Designing a nanobody against a DUF1415 protein

The target is a DUF1415 domain-containing protein from a Porticoccaceae bacterium.

Target sequence: MSCKKSLEVEKQIRDWLYNFVIDLNLCPFARSVISDKSMRIAVYESSDLKKIIDSFLFELNLIQSVDQVEVSTTLMVLPNSLSDFDEYLSFIDLAEELMAEVGLEGIIQLASFHPKYQFEGESADSVSHFTNRSPYPIVHFLREDMVTQAINNFDKPESISAKNIRTLEVMGLDEIRRRMSFKTQDVFN

Starting nanobody, numbered sequentially along the chain: QVKLQESGGGLVQPGGSLRLSCASSVPYFSRYIMGWYRQAPGKQRELVAGITSNGRTNYADSVKGRFTISRDDAKNTVFLQMNSLTTEDTAVYYCNAERLQLFSITEYWGQGTQVTVSS

Backbone model:
């Protein structure tokens, strides 16, 4: 059952990335630097924080030890833990501290996705939050060199955020929810 | 706490100059795209000037030739030199820092500094 659930979660994450992030061109440089084969989706079904910390350290060591062609980026997916956004943010703070202790600060970057993601200082109703909302809590491992190179080669990268927000505003909340495709009440409750 | 803090705003006569500063405590400042935005009463916030991590600049048409954005990565600071000011430049000016990520964005905003150009 848990193996079958992990495969289903991975499929949901891939569907979300392709039907929402990539199809709406929210990250226009992503297609140039990753392939479906090099994107690692690692699902951890545990609700035990100690095990989740161990899994984080495993994934951190894995991405820094293998070539970009083999693992360009890792999405660490947590379907049964950190559903509370404040707890998730506390975990991200801990993860950043652990990464600094092992000397990977500036080499690996962590990005945040959460079903209840909310930018500080933004209205709870803002569609801008959906640029960082996901079907499940995610810790996203990024290679600093890869991202920096892709951004440096991209024309007018400063316009991406505002363009994304306009795209979501024009689309409207109903279509955004339909494209998230996971249809979970928890994401929008 | 506060990641971006603007300073240097104030009252200035038309034709005058001001220099805005934005001090940053974001980690890895040199990797951020920095920007200055402004919002006049009753108007939407608009980009005034942006500067990428590798120094490329972009300006709103209304300020080209009068405003200059620059950054000092060693001091984690971005600047906006504003010359030949007009009453149309009166607004709250906000500093912005963006770190583009593969599928998401990290973004910070300052609290803003008032610039008033009085006739």
């Amino acid at each position: 059952m848990s193996c079958k659930k992990s495969l289903e979660v991975e499929k949901q994450i891939r569907d979300w990335l392709y039907n929402f992030v990539i199809d709406l061109n929210l990250c226009p440089f992503a297609r140039s630097v990753i392939s479906d084969k090099s994107m690692r989706i690692a699902v951890y079904e545990s609700s035990d924080l100690k095990k989740i910390i161990d899994s984080f350290l495993f994934e951190l060591n894995l991405i820094q030890s293998v070539d970009q062609v083999e693992v360009s980026t890792t999405l660490m997916v947590l379907p049964n833990s950190l559903s509370d956004f404040d707890e998730y943010l506390s975990f991200i703070d801990l993860a950043e501290e652990l990464m600094a202790e092992v000397g990977l600060e500036g080499i690996i970057q962590l990005a945040s996705f959460h079903p209840k993601y909310q930018f500080e200082g933004e209205s709870a109703d803002s569609v801008s939050h959906f640029t960082n909302r996901s079907p499940y809590p995610i810790v996203h491992f990024l290679r600093e060199d890869m991202v920096t190179q892709a951004i440096n080669n991209f024309d007018k990268p400063e316009s991406i955020s505002a363009k994304n927000i306009r795209t979501l505003e024009v689309m409207g909340l109903d279509e955004i929810r339909r494209r998230m495709s996971f249809k979970t009440q928890d994401v929008f409750n | 706490q506060v990641k971006l803090q603007e300073s240097g705003g104030g009252l200035v006569q038309p034709g005058g100059s001001l220099r805005l500063s934005c001090a940053s405590s974001v980690p890895y400042f040199s990797r951020y795209i920095m920007g200055w935005y402004r919002q006049a009463p009753g108007k939407q916030r608009e980009l005034v000037a942006g500067i990428t991590s590798n120094g490329r600049t972009n300006y709103a048409d209304s300020v080209k030739g009068r405003f200059t954005i620059s950054r000092d990565d060693a001091k984690n600071t971005v600047f906006l030199q504003m010359n030949s000011l007009t009453t149309e430049d009166t607004a709250v000016y906000y500093c912005n820092a963006e770190r583009l990520q593969l599928f998401s964005i990290t973004e910070y905003w300052g609290q803003g500094t008032q610039v008033t150009v009085s006739s």

All structures here are computer models, and the effects on binding are predicted from them, not measured.

The starting nanobody is our first template, the best design so far on which edits are made. We begin with R31→L in CDR1 and S104→A in CDR3. R31 lies against the target's G106 and forms a salt bridge with E144, while S104 touches target F113. Introducing these edits is predicted to lower binding, so the template stays. The model cannot place this binder reliably, and no contacts are available to explain the loss.

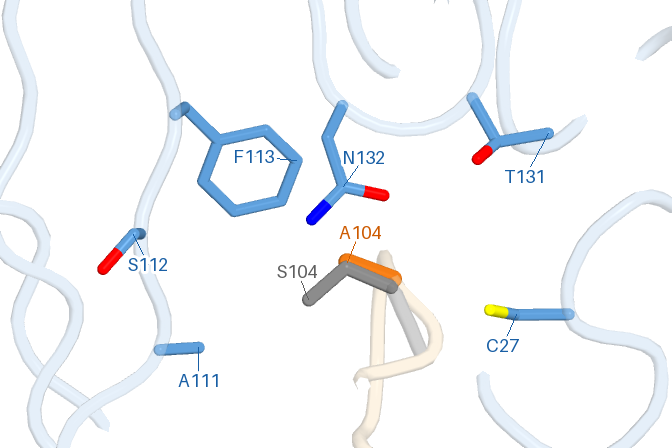
Binder edit S104→A near target F113, T131 and N132, with the old side chain gray, the new one orange and target residues blue. Here and below, any dashes link polar atoms that lie close in one sampled model; the text counts only contacts that most of the models share.

Next come Y28→S and F103→P. Y28 hydrogen-bonds to target E105, and F103 sits in a largely hydrophobic target pocket lined by L17, V21, A30, I34, M39, L75, F113 and H140. When the pair is modeled, the complex is destabilized, and both edits are dropped. The resulting structure is uncertain, although proline would plausibly leave the pocket underfilled and constrain the loop.

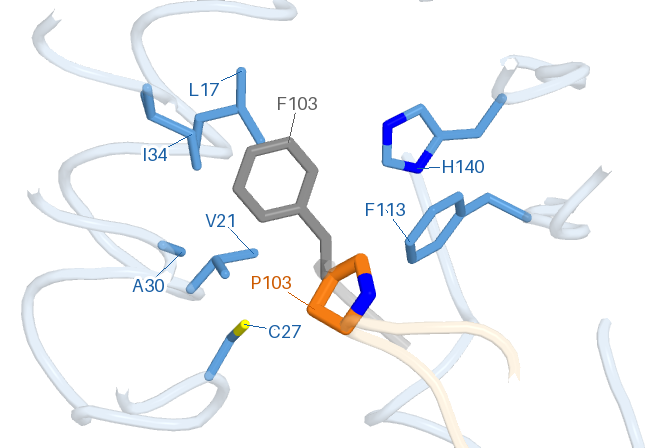
Binder edit F103→P with target L17, V21, I34, F113 and H140.

Now take N54→F in CDR2 with F103→L and S104→T. N54 only grazes target N152, F103 occupies the pocket, and S104 rests beside target F113. What these edits do, in the prediction, is leave binding about as it was, so the template stands. F54 reaches target T148, I151 and N152, and T104 hydrogen-bonds to N132 and the T131 backbone. L103, however, loses touch with L17, V21, M39 and F113. Gains elsewhere may be offsetting a less well filled pocket.

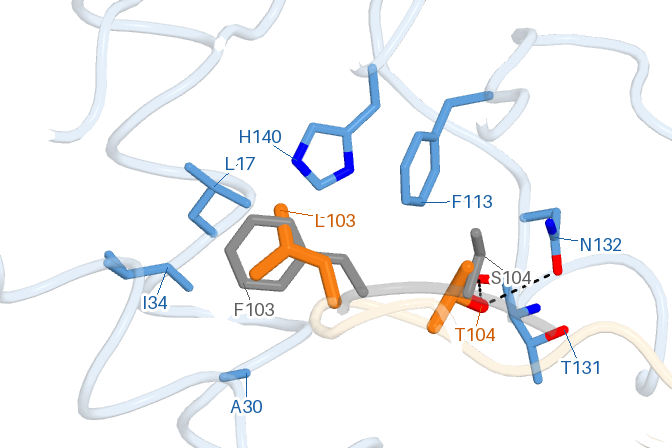
Binder edits F103→L and S104→T with target L17, I34, F113, T131 and N132.

The single edit E107→H changes a CDR3 glutamate that just brushes target S161. Introducing it is expected to raise binding, and this design becomes the template. H107 lies against target F119 and hydrogen-bonds to E122. Histidine probably suits the spot because it offers a ring to the aromatic neighbor and a hydrogen-bond donor to the acidic one.

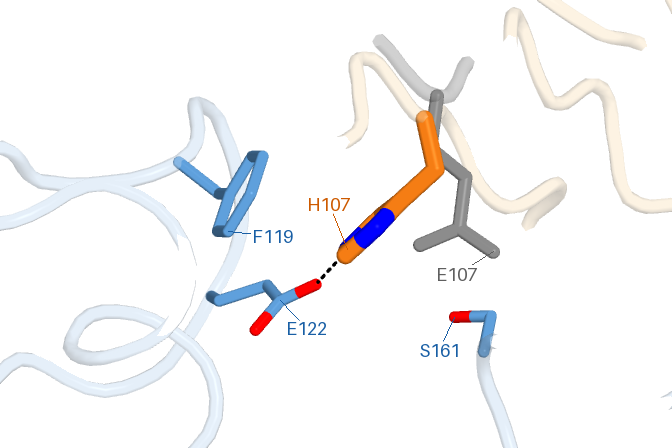
Binder edit E107→H with target F119, E122 and S161.

Consider N58→S, L100→Q and L102→V. N58 hydrogen-bonds to target E158, L100 contacts I151 and P157, and L102 sits among target F29, V33, T73, L142 and M146. When these are modeled, the complex is essentially unaffected, and none is kept. S58 preserves the E158 bond, Q100 bonds to the P157 backbone, and V102 still finds hydrophobic partners. Binder I105 loses its backbone bond to target N132, so small gains and losses may cancel.

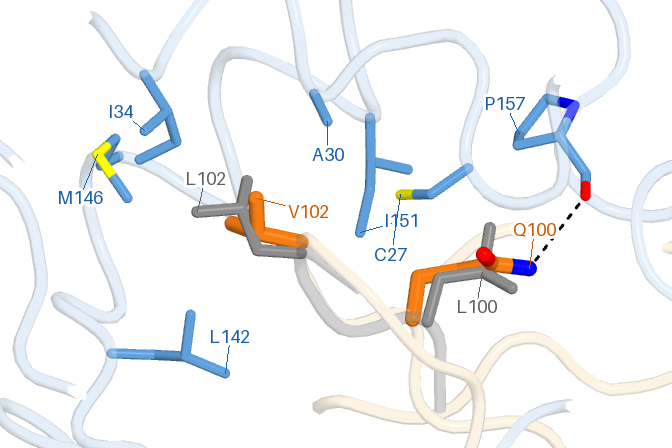
Binder edits L102→V and L100→Q with target A30, I34, L142, I151 and P157.

Another design combines N58→W, R99→T and S104→H. N58 and S104 meet target E158 and F113 respectively, while R99 hydrogen-bonds to target Q109 and pairs with E144. What this combination does is sharply reduce predicted binding, and it is discarded. No dependable structure emerges. Lost charge pairing and crowding by the larger rings are both possible causes.

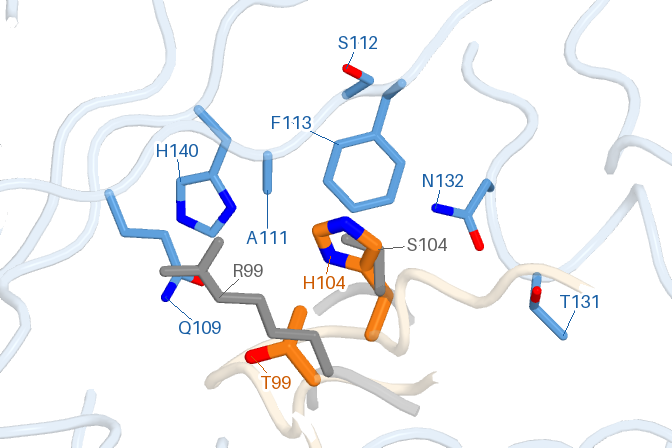
Binder edits S104→H and R99→T with target Q109, F113, N132 and H140.

R31→L is now paired with H107→Q, replacing the binder's partners for target E144 and for F119 and E122. Introducing them is predicted to lower binding, and the template is retained. L31 hardly reaches E144, and Q107 stays against F119 but trades the E122 bond for one to S161. Weaker pairing with these glutamates is a likely cause, though we cannot apportion it between the edits.

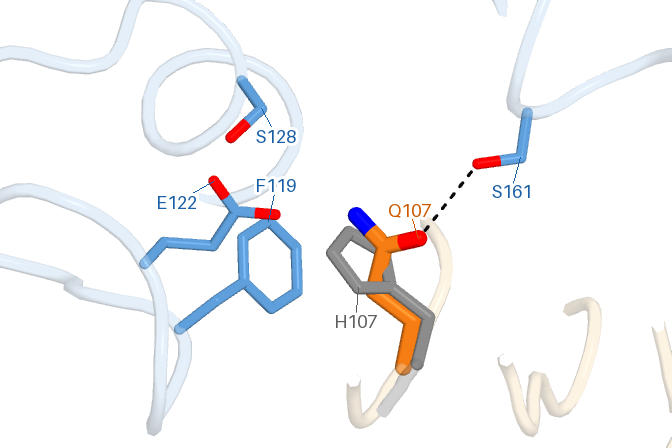
Binder edit H107→Q with target F119, E122, S128 and S161.

Turn to L100→M and I105→H. L100 touches target I151 and P157, while I105 touches S161 and bonds through its backbone to N132. When both are modeled, the complex is about as stable as before, so neither is adopted. M100 exchanges P157 for I160. H105 keeps the backbone bond, reaches target T131 and hydrogen-bonds to N164. Extra contacts evidently need not improve a design.

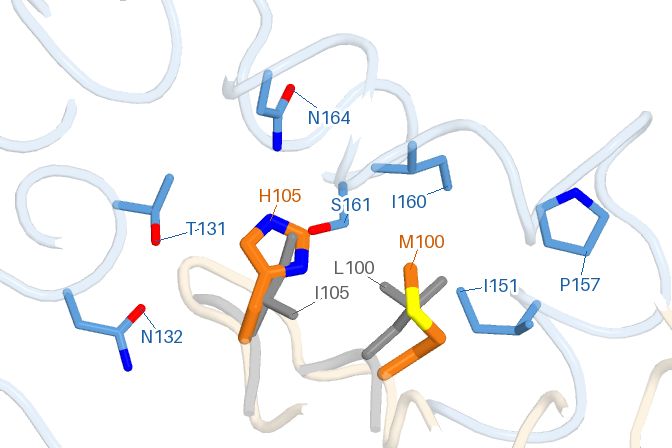
Binder edits I105→H and L100→M with target T131, N132, I151, I160 and N164.

The next edits are S53→G and L102→W. S53 makes only glancing contact with target N152, whereas L102 lies in the hydrophobic patch around F29, V33, L142 and M146. What the pair does is boost computed binding, and both edits enter the template. W102 keeps leucine's partners and adds target A30, I34, H140, V147 and A150, while G53 makes no lasting contact. The broad indole ring probably fills the patch better, but its effect is not separated from the glycine's.

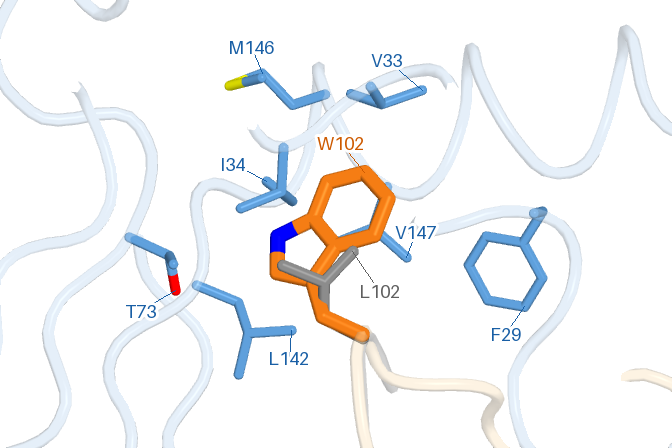
Binder edit L102→W with target F29, V33, I34, L142, M146 and V147.

On this template we try R31→L with H107→D. R31 pairs with target E144 and bonds to the G106 backbone, and H107 still meets F119 and E122. Introducing these edits is expected to weaken binding, so they are set aside. L31 touches E144 but cannot pair with its charge, and D107 gives up F119 and E122 for a bond to S161. The bonds from binder Y28 and R99 to target E105 and Q109 also vanish, suggesting a wider loss of polar contacts.

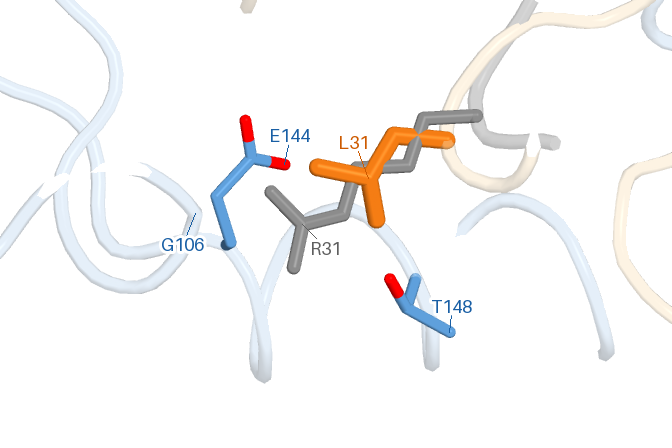
Binder edit R31→L with target G106, E144 and T148.

Now consider R56→K, I105→A and H107→G. R56 hydrogen-bonds to the target backbone at I151, N152 and F154. I105 meets target N132, I160 and S161, and H107 meets F119 and E122. When the set is modeled, the complex is destabilized, and the template stays. K56 holds only F154, A105 loses the N132 bond, and G107 has no stable partner. The salt bridge from binder R31 to E144 also disappears. Arginine can donate hydrogen bonds over a wider span than lysine, which may explain part of the loss.

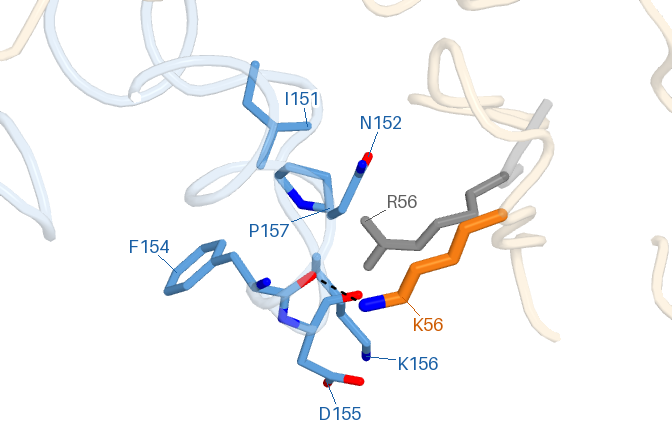
Binder edit R56→K with target I151, N152, F154 and P157.

R31→L and H107→D return, joined by Q101→L. R31 and H107 engage target E144 and E122, while Q101 hydrogen-bonds to Q109 and lies against A111 and L142. What this trio does is greatly reduce predicted binding, and it is rejected. Its placement on the target is unreliable. Still, the drop exceeds that of the pair alone, suggesting that glutamine's polar amide matters at 101.

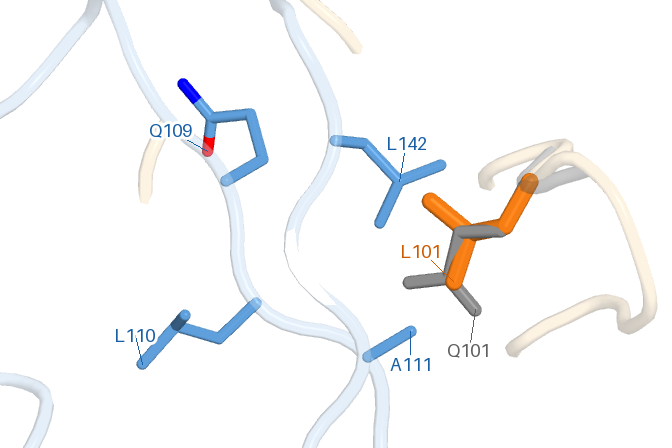
Binder edit Q101→L with target Q109, L110, A111 and L142.

Next, N58→D accompanies F103→V. N58 lies against target K156 and bonds to E158, and F103 reaches L17, V21, M39 and L75 within its pocket. Introducing both is predicted to lower binding substantially, so neither is kept. V103 retains only F113 and H140. D58 gains a salt bridge to K156 but brings a negative charge close to E158. An underfilled pocket and charge repulsion could both contribute.

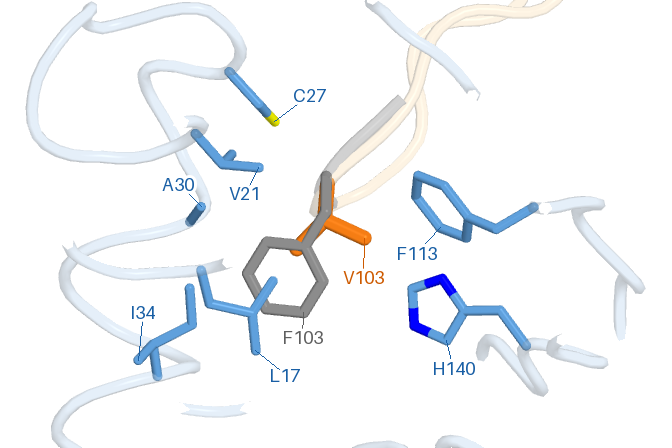
Binder edit F103→V with target L17, V21, I34, F113 and H140.

Another design makes F103→W in the same pocket and T106→W, where threonine scarcely meets target F119. When these are modeled, the complex is less stable, and the template holds. W103 keeps the pocket contacts and adds V33 and I34, while W106 lies against target Y117 and F119. Yet binder Q1, Y28 and R31 lose their polar links to target E120, E105 and E144. The added bulk may shift the binder at the expense of contacts elsewhere.

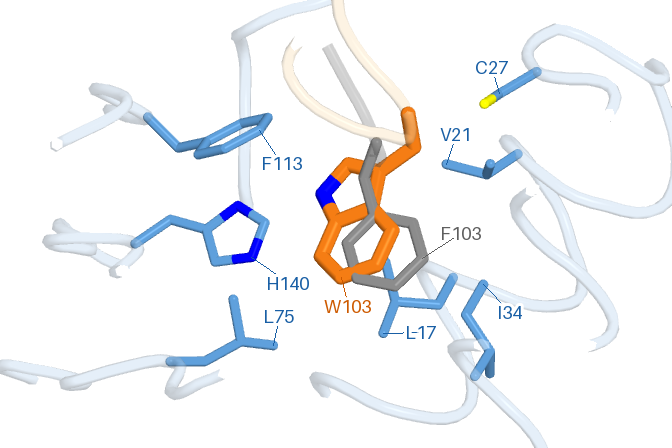
Binder edit F103→W with target L17, V21, I34, L75, F113 and H140.

Y28→F, made alone, removes the hydroxyl from a tyrosine that hydrogen-bonds to target E105 and touches G106. What it does, basically, is leave predicted binding as it was, and the template keeps tyrosine. F28 rests against the same residues without the hydrogen bond, which therefore seems to contribute little.

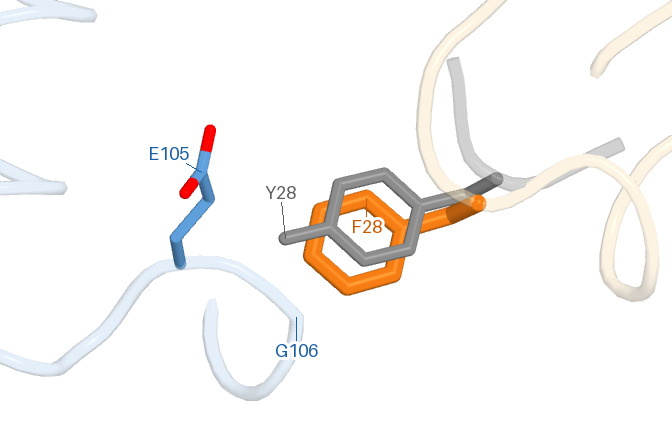
Binder edit Y28→F with target E105 and G106.

Now combine Y28→R, R31→L and T52→I. Y28 contacts target E105 and G106, R31 bonds to G106 and E144, and T52 skims P157. Introducing these edits is predicted to raise binding, and all three join the template. R28 now forms a salt bridge with E144, L31 rests against that glutamate, and I52 makes only faint contacts. Binder Q101 gains a bond to the target's L110 backbone, while R99 loses its bonds to Q109 and E144. R28 may take over the role of R31, which would explain why L31 is accommodated here, though no edit is isolated.

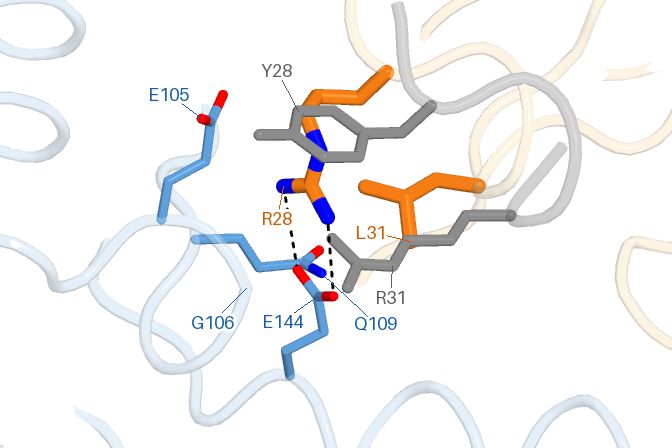
Binder edits R31→L and Y28→R with target E105, G106, Q109 and E144.

Take E98→L, T106→S and H107→D. E98 hydrogen-bonds to target S161, T106 grazes F119, and H107 engages F119 and E122. When they are modeled, the complex is largely unaffected, and the template is unchanged. L98 touches target E158 and S161, S106 remains marginal, and D107 bonds to S161. Binder R99 also regains its Q109 bond, so the new contacts may make up for those lost with histidine.

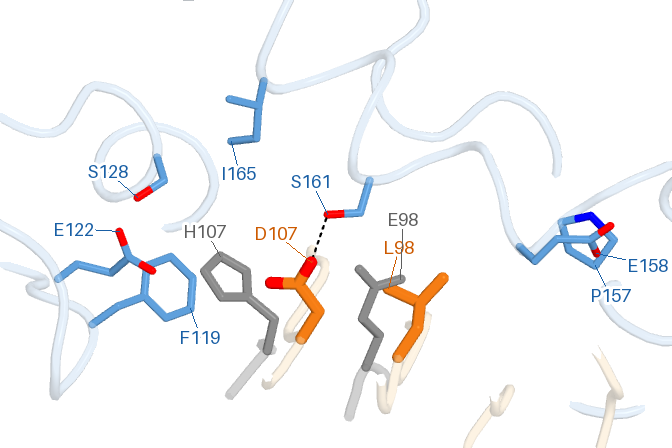
Binder edits H107→D and E98→L with target F119, E122, E158 and S161.

The best design carries Y28→R, R31→L, T52→I, S53→G, L102→W and E107→H. Its interface is modeled with confidence, and it is predicted to bind far better than the starting nanobody.

Final sequence: QVKLQESGGGLVQPGGSLRLSCASSVPRFSLYIMGWYRQAPGKQRELVAGIIGNGRTNYADSVKGRFTISRDDAKNTVFLQMNSLTTEDTAVYYCNAERLQWFSITHYWGQGTQVTVSS

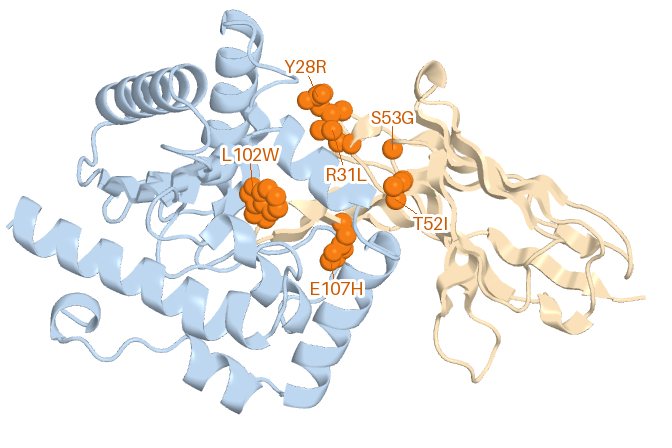
The final complex, with the target pale blue, the binder pale orange and side chains that differ from the start as orange spheres.

The predictions favor a binder whose CDR3 fills the target's hydrophobic surface with aromatic rings: tryptophan at 102 against F29, V33 and M146, and phenylalanine at 103 against L17, V21 and L75. Around this core they favor glutamine at 101 for target Q109, histidine at 107 for F119 and E122, and arginine at 56 for the backbone near F154. They also favor a CDR1 arginine, at 28 or 31, within reach of target E144, and a small neutral polar residue at 58 beside E158. Position 100 appears more tolerant.

They argue against leaving CDR1 without that arginine, against leucine at 101, and against proline or valine at 103. More bulk at 103 and 106 together, or an acid at 58, also looks unfavorable. Most of these cautions come from combined edits, so they are less certain for any one position.